Designing a minibinder against an actinomycete pyridoxamine 5'-phosphate oxidase-like protein

The site on this target posed a problem of mixed chemistry. Its helices, strands and loops placed aliphatic and aromatic side chains right beside acidic and basic ones, so a binder had to cover greasy surface without leaving the neighboring charges short of partners. The target was a pyridoxamine 5'-phosphate oxidase N-terminal domain-containing protein from Actinomycetes, and the binder was a helical chain of 75 residues.

Target sequence: MADAAEVYRARPSGAEIAEVLSQRAVATVGTLNPDGTIHLAYVIFLHHDDRLYFETSSLTRKARNADRTGQATVLVQGRASTGRSLMVSLEGTARLVRGPEAHDINHRLRAKYIRAEALPDVDRAWGRLDDVAVELTPRRQRSWSGAVLHAETQRELAMPYGGIWLPDD

Starting binder: SAAKLYVLFATVFMHSDDLDVNPFQLSQYLKDNGLMDFGNLTPEQREKAEKLYEKYKKALEKAYGKEFIKELGLD

Computed backbone of the complex, before any changes:
């Protein structure tokens, strides 16, 4: 029988990871600039068939970088129904998807995040734009959870882990 | 119109990395000011939303040109 500390120390399960990737999280994507520096951006995304898609136009830096280098890394943070906060890192190859395939992917992605009353207008407007998606095929997936630290701190300090932090502004 | 507001702000969020816009700060501002349902704004809310609309439309135009704005139906 695993006690609470053992549960908190366990790596995220595949089910927890799948759950977080299905949520309406906002992800951070990293791509490489021409000068070798790193570009960071926030994206909404769709995880499907072990690939991650994020919508963009070919005009954005993140799209141009991904197209040029064939690489991207995405970090997703979320909370599983187990109560654990998780971080999932997907590092891999990227390609731009265009045309009918991209429109289908992006419609599914929009429906995941966008209000029903706004969806037809946004779908139409962005469909007229260069409506591309970036397809990330993960080569390396990493995941971790902060719950282990929380349990140990609470036990050692006899106080909630959050109580050691200054409040948010 | 409500349609243009939805398109404008969704586009700003999607392109925030090119606009030097913090999407979390903008999202929180919209939430705090009741600017989440563009079809049901008070006159005060509409005035705020329209000021933001013009600000960000100009930012998008500067970043991507007038044809970008036209293709989105925002002209």
């Amino acid at each position: 029988m695993a006690d609470a500390a053992e549960v908190y120390r366990a790596r995220p399960s595949g089910a927890e990871i799948a759950e977080v990737l299905s949520q309406r999280a906002v992800a951070t994507v990293g791509t490489l600039n021409p000068d070798g520096t790193i570009h960071l951006a926030y994206v909404i995304f769709l995880h499907h068939d072990d690939r991650l898609y994020f919508e963009t136009s070919s005009l954005t830096r993140k799209a141009r970088n991904a197209d040029r280098t064939g690489q991207a890394t995405v970090l997703v943070q979320g909370r599983a129904s187990t109560g654990r906060s998780l971080m999932v890192s997907l590092e891999g190859t990227a390609r731009l998807v265009r045309g009918p395939e991209a429109h289908d992917i992006n419609h599914r992605l929009r429906a995941k995040y966008i209000r029903a009353e706004a969806l037809p207008d946004v779908d139409r407007a962005w469909g007229r734009l260069d409506d591309v998606a970036v397809e990330l095929t993960p080569r390396r997936q990493r995941s971790w959870s902060g719950a282990v630290l929380h349990a140990e701190t609470q036990r050692e300090l006899a106080m909630p882990y959050g109580g050691i932090w200054l409040p948010d502004d | 119109s409500a349609a243009k507001l939805y398109v404008l702000f969704a586009t700003v969020f999607m392109h925030s990395d090119d606009l030097d816009v913090n999407p979390f700060q903008l999202s929180q501002y919209l939430k705090d000011n009741g600017l989440m349902d563009f079809g049901n704004l008070t006159p005060e809310q509409r005035e705020k939303a329209e000021k933001l609309y013009e600000k960000y439309k100009k930012a998008l135009e500067k970043a991507y040109g007038k044809e970008f704005i036209k293709e989105l139906g925002l002209d």

Nothing here was measured: the structures were computed, and every effect on binding is a prediction model's presumably reasonable guess.

In the starting model, the binder's first helix ran from the target's Asp121, Val122 and Trp126 toward its His39 and Lys62. The second helix met the target's Val26 and Tyr42, and the third and fourth lay against its Leu59, Ala125 and Leu129. Each candidate made one replacement in the working design, the best binder up to that point, and was compared with it.

1. The first candidate changed the binder's His15 to Phe. The histidine, in the first helix, had hydrogen-bonded to the target's Ser57 and rested against Thr60. The model saw no real difference, and the starting sequence remained the working design. The phenyl ring touched both residues without the hydrogen bond, so ring packing may have roughly compensated for the lost polar contact.

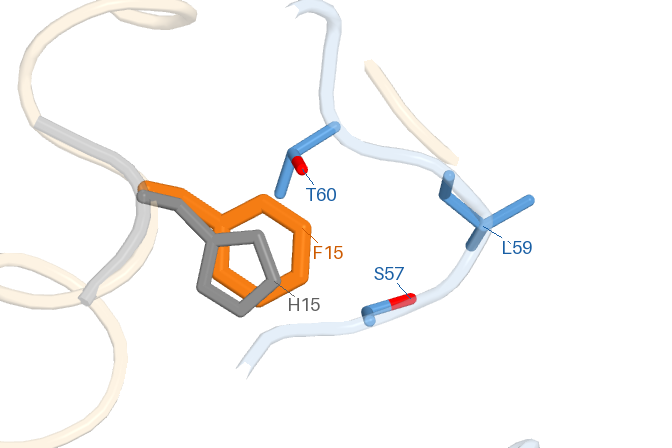
His15 to Phe beside the target's Ser57, Leu59 and Thr60, with the old side chain in gray, the new one in orange and target residues in blue. Each close-up shows one of several predicted models, with close polar atoms joined by dashes; the text goes by what most predictions agree on, which may be fewer bonds.

2. In the binder's second helix, Phe24 lay against the target's Val26 and Tyr42, and this candidate changed Phe24 to Met. The replacement was predicted to improve binding and was carried forward. Methionine met the same partners, while the binder's Met14 shifted from the target's Ile44 toward Thr56. These contacts did not explain the gain, though a flexible hydrophobic chain may have fitted the patch more easily than a rigid ring.

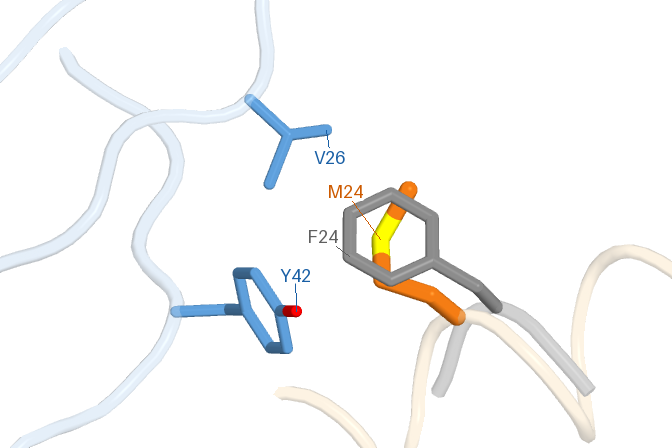
Phe24 to Met, with the target's Val26 and Tyr42.

3. Next came Asp17 to Val, toward the end of the binder's first helix. The aspartate had formed a salt bridge with the target's Lys62 and a hydrogen bond with His39, and it also touched Ala41. This candidate was far less likely to bind, by the model, and was dropped. It could not be placed on the target with confidence, so there were no new contacts to read. Valine could supply neither polar interaction, and its branched side chain is a poorer fit for a helix.

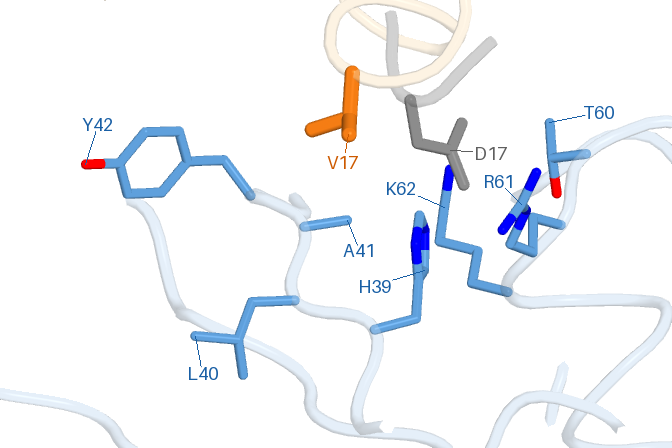
Asp17 to Val, with the target's His39, Ala41, Lys62 and neighboring residues.

4. Tyr56 to Phe removed a hydroxyl from the binder's third helix, at a position with no persistent contact to the target. The candidate ranked about level with the working design and was not kept. Phenylalanine stayed clear of the target too, which probably explained why the hydroxyl mattered so little.

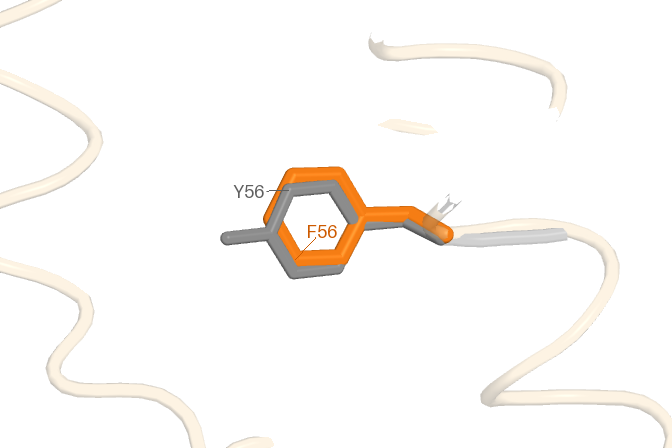
Tyr56 to Phe, with no target residue near enough to be drawn.

5. The binder's Asp18, at the end of the first helix, only grazed the target's Leu59, Thr60, Arg61 and Arg64 in the working design. Changing Asp18 to Pro was computed to be unfavorable, and the aspartate stayed. No reliable complex emerged. Proline lacks an amide hydrogen and restricts the backbone, so it may have distorted the helix next to Asp17; it also removed a negative charge near the target's arginines.

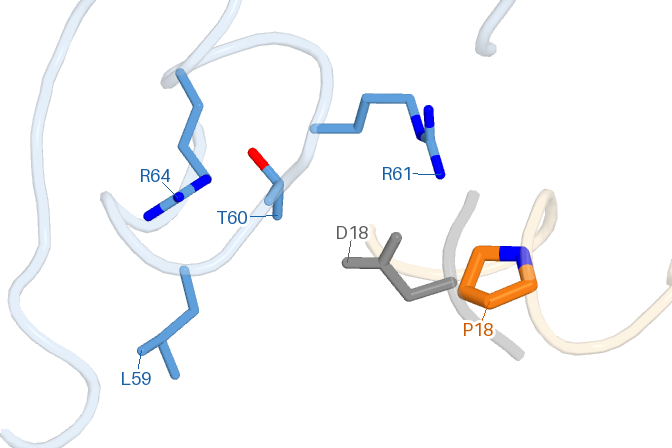
Asp18 to Pro, with the target's Leu59, Thr60, Arg61 and Arg64.

6. Near the start of the binder's first helix, Ala3 touched the target's Asp121, and the replacement was Ala3 to Thr. Predicted binding was essentially unchanged, so alanine was retained. Threonine kept the contact and added a hydrogen bond to Asp121. At the edge of the interface, such a bond probably gained little over the bonds both groups could make with water.

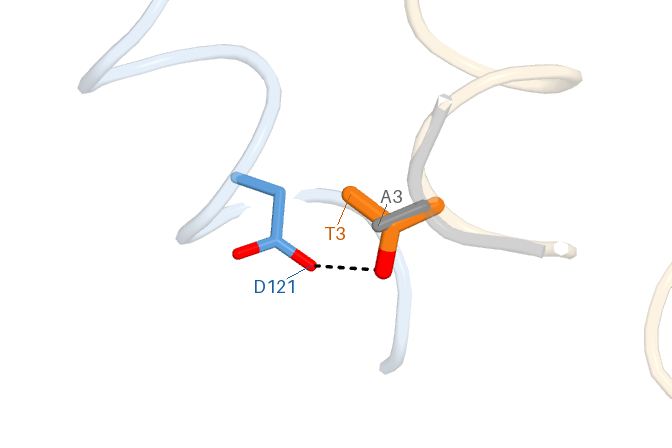
Ala3 to Thr, with the target's Asp121.

7. Met14 to Lys put a charge in the binder's first helix. The methionine had lain against the target's Glu55, Thr56 and Trp126, with its backbone hydrogen-bonded to Lys62. The ranking hardly moved, and the working design stood. Lysine preserved those contacts and formed salt bridges with the target's Glu55 and Asp131, but it also came close to Arg110. Repulsion from that arginine and the cost of shedding water may have canceled the attraction.

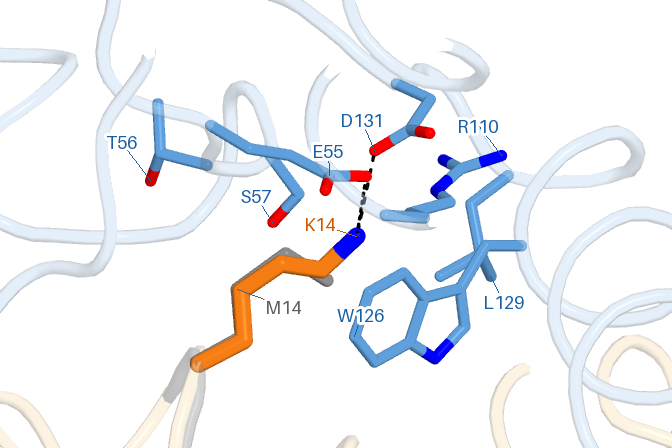
Met14 to Lys, with target residues including Glu55, Arg110, Trp126 and Asp131.

8. In the binder's fourth helix, Leu72 sat against the target's Ala125 and Leu129. The candidate with Leu72 to Glu ranked lower and was set aside. Its position on the target was uncertain, but a likely cause was that these nonpolar partners offered a carboxylate nothing in exchange for its water.

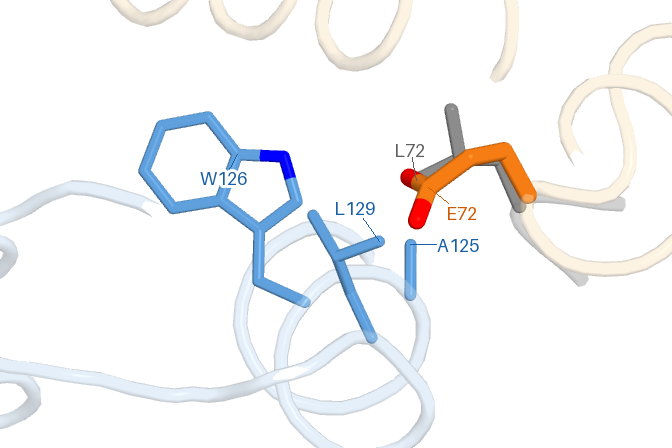
Leu72 to Glu, with the target's Ala125, Trp126 and Leu129.

9. Asp17 to Thr returned to the binder residue that paired with the target's Lys62 and His39 and touched Ala41. It was predicted to impair binding, though less severely than valine, and Asp17 remained. Again the model settled on no dependable arrangement. Threonine's hydroxyl may have softened the loss, but both replacements were uncharged and branched close to the backbone, so the missing carboxylate and the change of shape could not be separated.

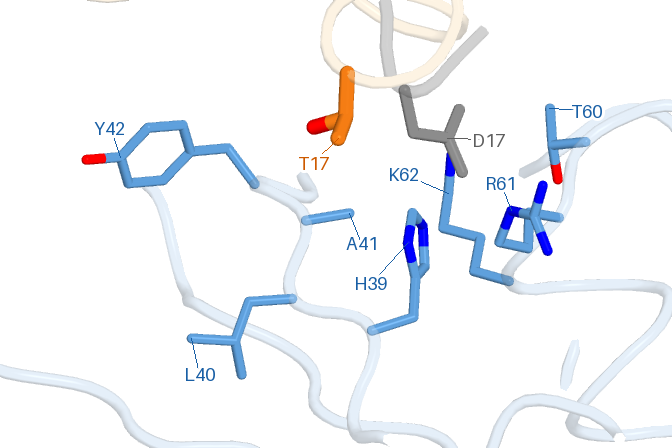
Asp17 to Thr, with the target's His39, Ala41, Lys62 and neighboring residues.

10. Midway along the binder's first helix, Thr11 hydrogen-bonded to the target's Trp126. With Thr11 to Met, the binder was less likely to bind, by the model, and the replacement was discarded. The complex was too uncertain for its contacts to be trusted. Methionine had no hydroxyl to offer the tryptophan, and its longer chain may have crowded the ring.

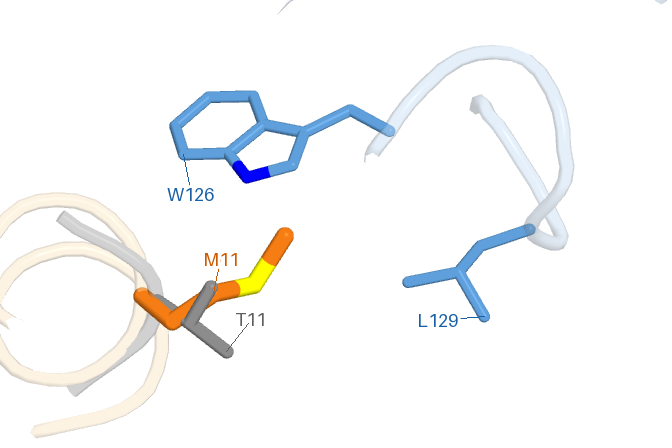
Thr11 to Met, with the target's Trp126 and Leu129.

11. Glu71 to Lys reversed a charge in the binder's fourth helix, where the glutamate had only brushed the target's Ala125, Arg128 and Leu129. The candidate ranked higher and became the working design, now carrying Met24 and Lys71. The backbone of Lys71 hydrogen-bonded to Arg128, and the binder's His15 gained packing against the target's Ser57. Simple charge pairing would have favored glutamate beside an arginine, so the benefit may instead have come from a small resettling of the helix.

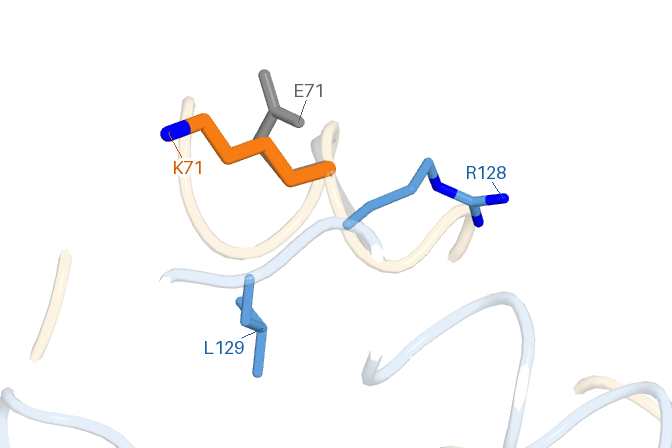
Glu71 to Lys, with the target's Arg128 and Leu129.

12. Met24 to Phe restored the original residue in the binder's second helix, where methionine had been touching the target's Val26 and Tyr42. The reversal was computed to be unfavorable, and Met24 stayed. Phenylalanine reached the same partners, but the binder's Phe13 lost contact with the target's Val26, Tyr42 and Val43. A new backbone hydrogen bond from the binder's Met36 to the target's Arg115 evidently did not compensate. The result agreed with the earlier comparison and suggested that methionine left more room for neighboring side chains to pack.

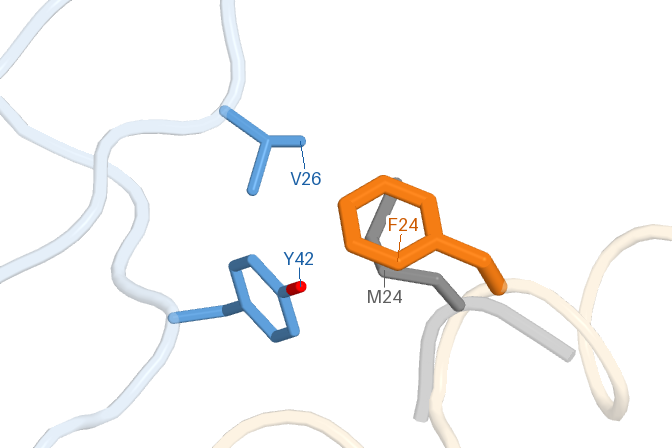
Met24 to Phe, with the target's Val26 and Tyr42.

13. The binder's Tyr6, early in the first helix, stretched across the target's Arg115, Glu117 and Ala118. Changing Tyr6 to Ile made no appreciable difference to the prediction and was not carried forward. Isoleucine reached only Ala118, and the binder's Phe13 left the target's Tyr42, while the binder's Asp37 no longer sat near the like charge of the target's Glu117. Either those changes balanced, or the tyrosine's extra contacts had been worth little.

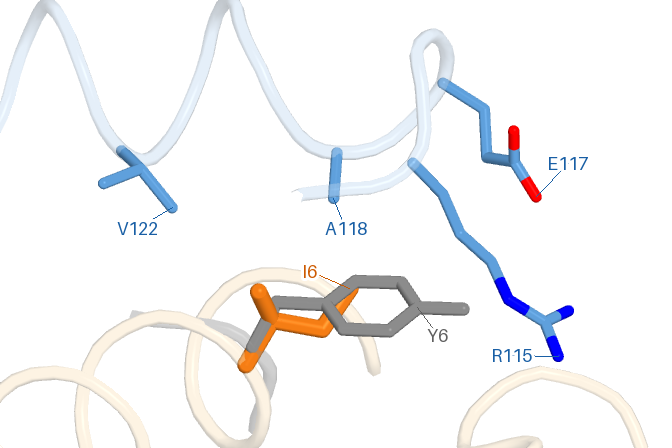
Tyr6 to Ile, with the target's Arg115, Glu117, Ala118 and Val122.

14. His15 to Phe was tried again, now in a binder carrying Met24 and Lys71. The histidine had hydrogen-bonded to the target's Ser57 and lain against Ser57 and Thr60. This candidate was more likely to bind, by the model, and Phe15 joined the working design. The ring kept both neighbors and also reached the target's Leu129, although the binder's Asp17 loosened its contact with the target's Lys62 and the binder's Tyr64 left the target's Leu59. The hydrophobic contact with Leu129, absent in the first attempt, may have been why a previously neutral replacement now helped.

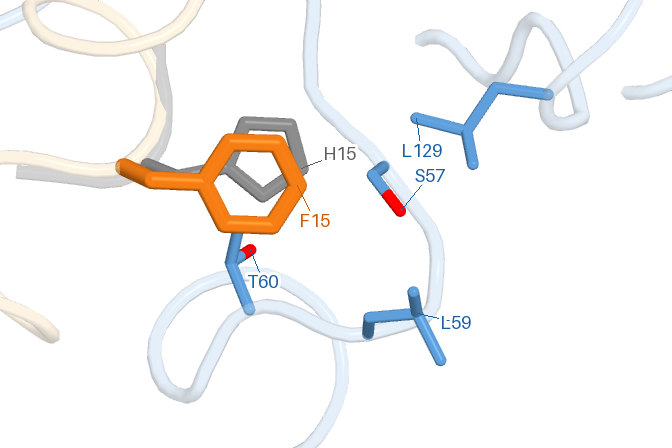
His15 to Phe, with the target's Ser57, Leu59, Thr60 and Leu129.

15. Leu72 to Phe put a ring where the binder's leucine had met the target's Ala125 and Leu129. The candidate ranked far lower, and leucine was kept. Phenylalanine touched Trp126 and Leu129 but lost Ala125, and the binder's Ala10 came away from the target's Val122. The bulkier ring may have wedged the surfaces apart. Taken with the glutamate result, this suggested that the position needed the right shape as well as a nonpolar side chain.

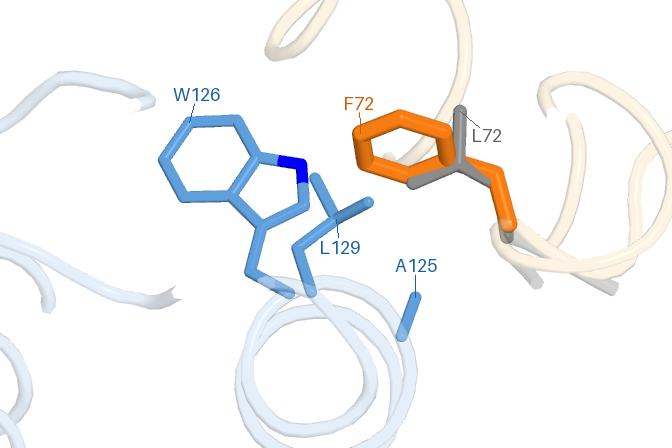
Leu72 to Phe, with the target's Ala125, Trp126 and Leu129.

16. Met14 to Lys was also revisited, with the binder's methionine now against the target's Glu55, Thr56, Ser57 and Trp126 and its backbone still bonded to Lys62. The effect was computed to be about neutral, leaving Met14 in place. Lysine again paired with the target's Glu55 and Asp131 while approaching Arg110, and the binder's Tyr6 lost a hydrogen bond to the target's Glu117. In both backgrounds, salt bridges within this cluster of mixed charges seemed to bring no net gain.

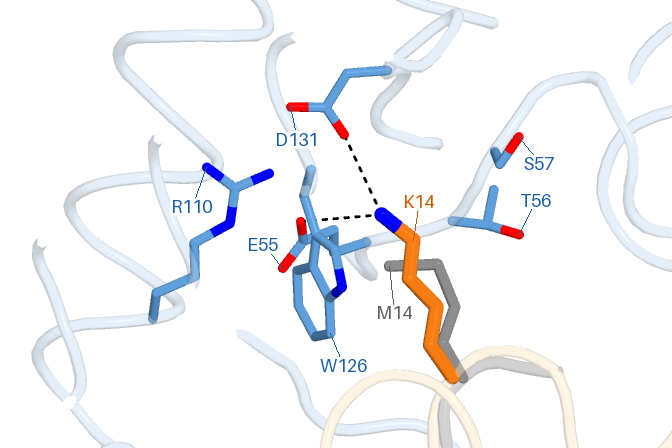
Met14 to Lys, with target residues including Glu55, Ser57, Arg110, Trp126 and Asp131.

17. Ala10 to Tyr enlarged a residue in the middle of the binder's first helix, where the methyl group had touched the target's Val122 and Trp126. The replacement was predicted to improve binding greatly and was kept. Tyrosine retained those contacts, extended to the target's Ile114 and Arg110, and hydrogen-bonded to Glu55. The binder's Thr11 and Phe15 also closed against Trp126, and its Met14 against the target's Ile44, while its Tyr6 and Val7 gave up some contacts. Alanine had apparently left a pocket unfilled, and tyrosine suited it by offering a ring to the greasy walls and a hydroxyl to the acid.

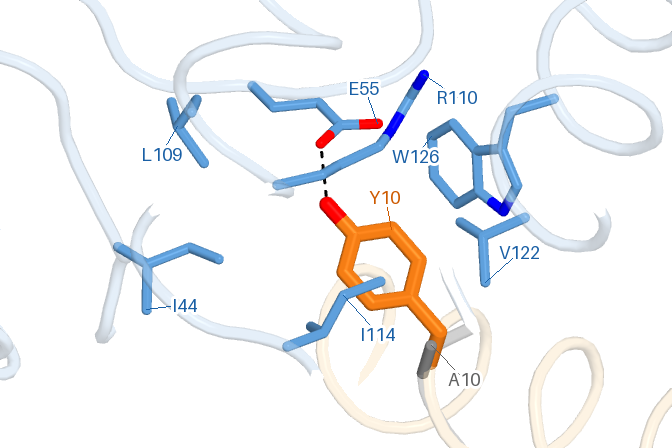
Ala10 to Tyr, with target residues including Glu55, Arg110, Ile114, Val122 and Trp126.

The best design overall combined Ala10 to Tyr, His15 to Phe, Phe24 to Met and Glu71 to Lys. It ranked far higher than the starting binder, and its interface was predicted with confidence.

Final binder: SAAKLYVLFYTVFMFSDDLDVNPMQLSQYLKDNGLMDFGNLTPEQREKAEKLYEKYKKALEKAYGKEFIKKLGLD

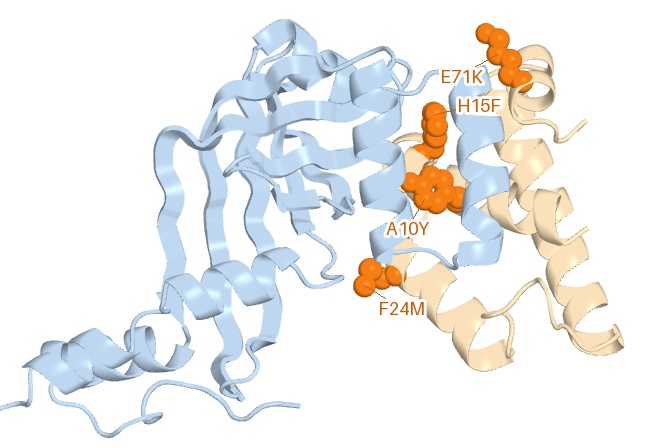
The whole final complex, with the target in pale blue, the binder in pale orange and the side chains that differ from the start as orange spheres.

The predictions favored a binder whose first helix enclosed the target's Trp126 and paired with the charges around it. At binder position 10 they favored a large aromatic with a polar tip, reaching the target's Ile114 and Glu55. They also favored the small hydrogen-bonding Thr11 beside Trp126, the carboxylate of Asp17 facing the target's His39 and Lys62, and, once Met24 and Lys71 were present, a nonpolar ring at position 15. On the flanks, the preferred binder residues were a flexible Met24 against the target's Tyr42, a Leu72 fitted to its Ala125 and Leu129, and Lys71 beside its Arg128.

The model disfavored uncharged branched residues at binder position 17, proline at 18, a long nonpolar chain at 11, and either an acid or a bulky ring at 72. It was indifferent to the replacements tried at 3, 6, 14 and 56, even those that added a hydrogen bond or salt bridges. Its strongest preferences were for keeping Asp17 and Leu72 and for filling the pocket beside the target's Trp126 with a side chain that matched both its shape and its mixed chemistry.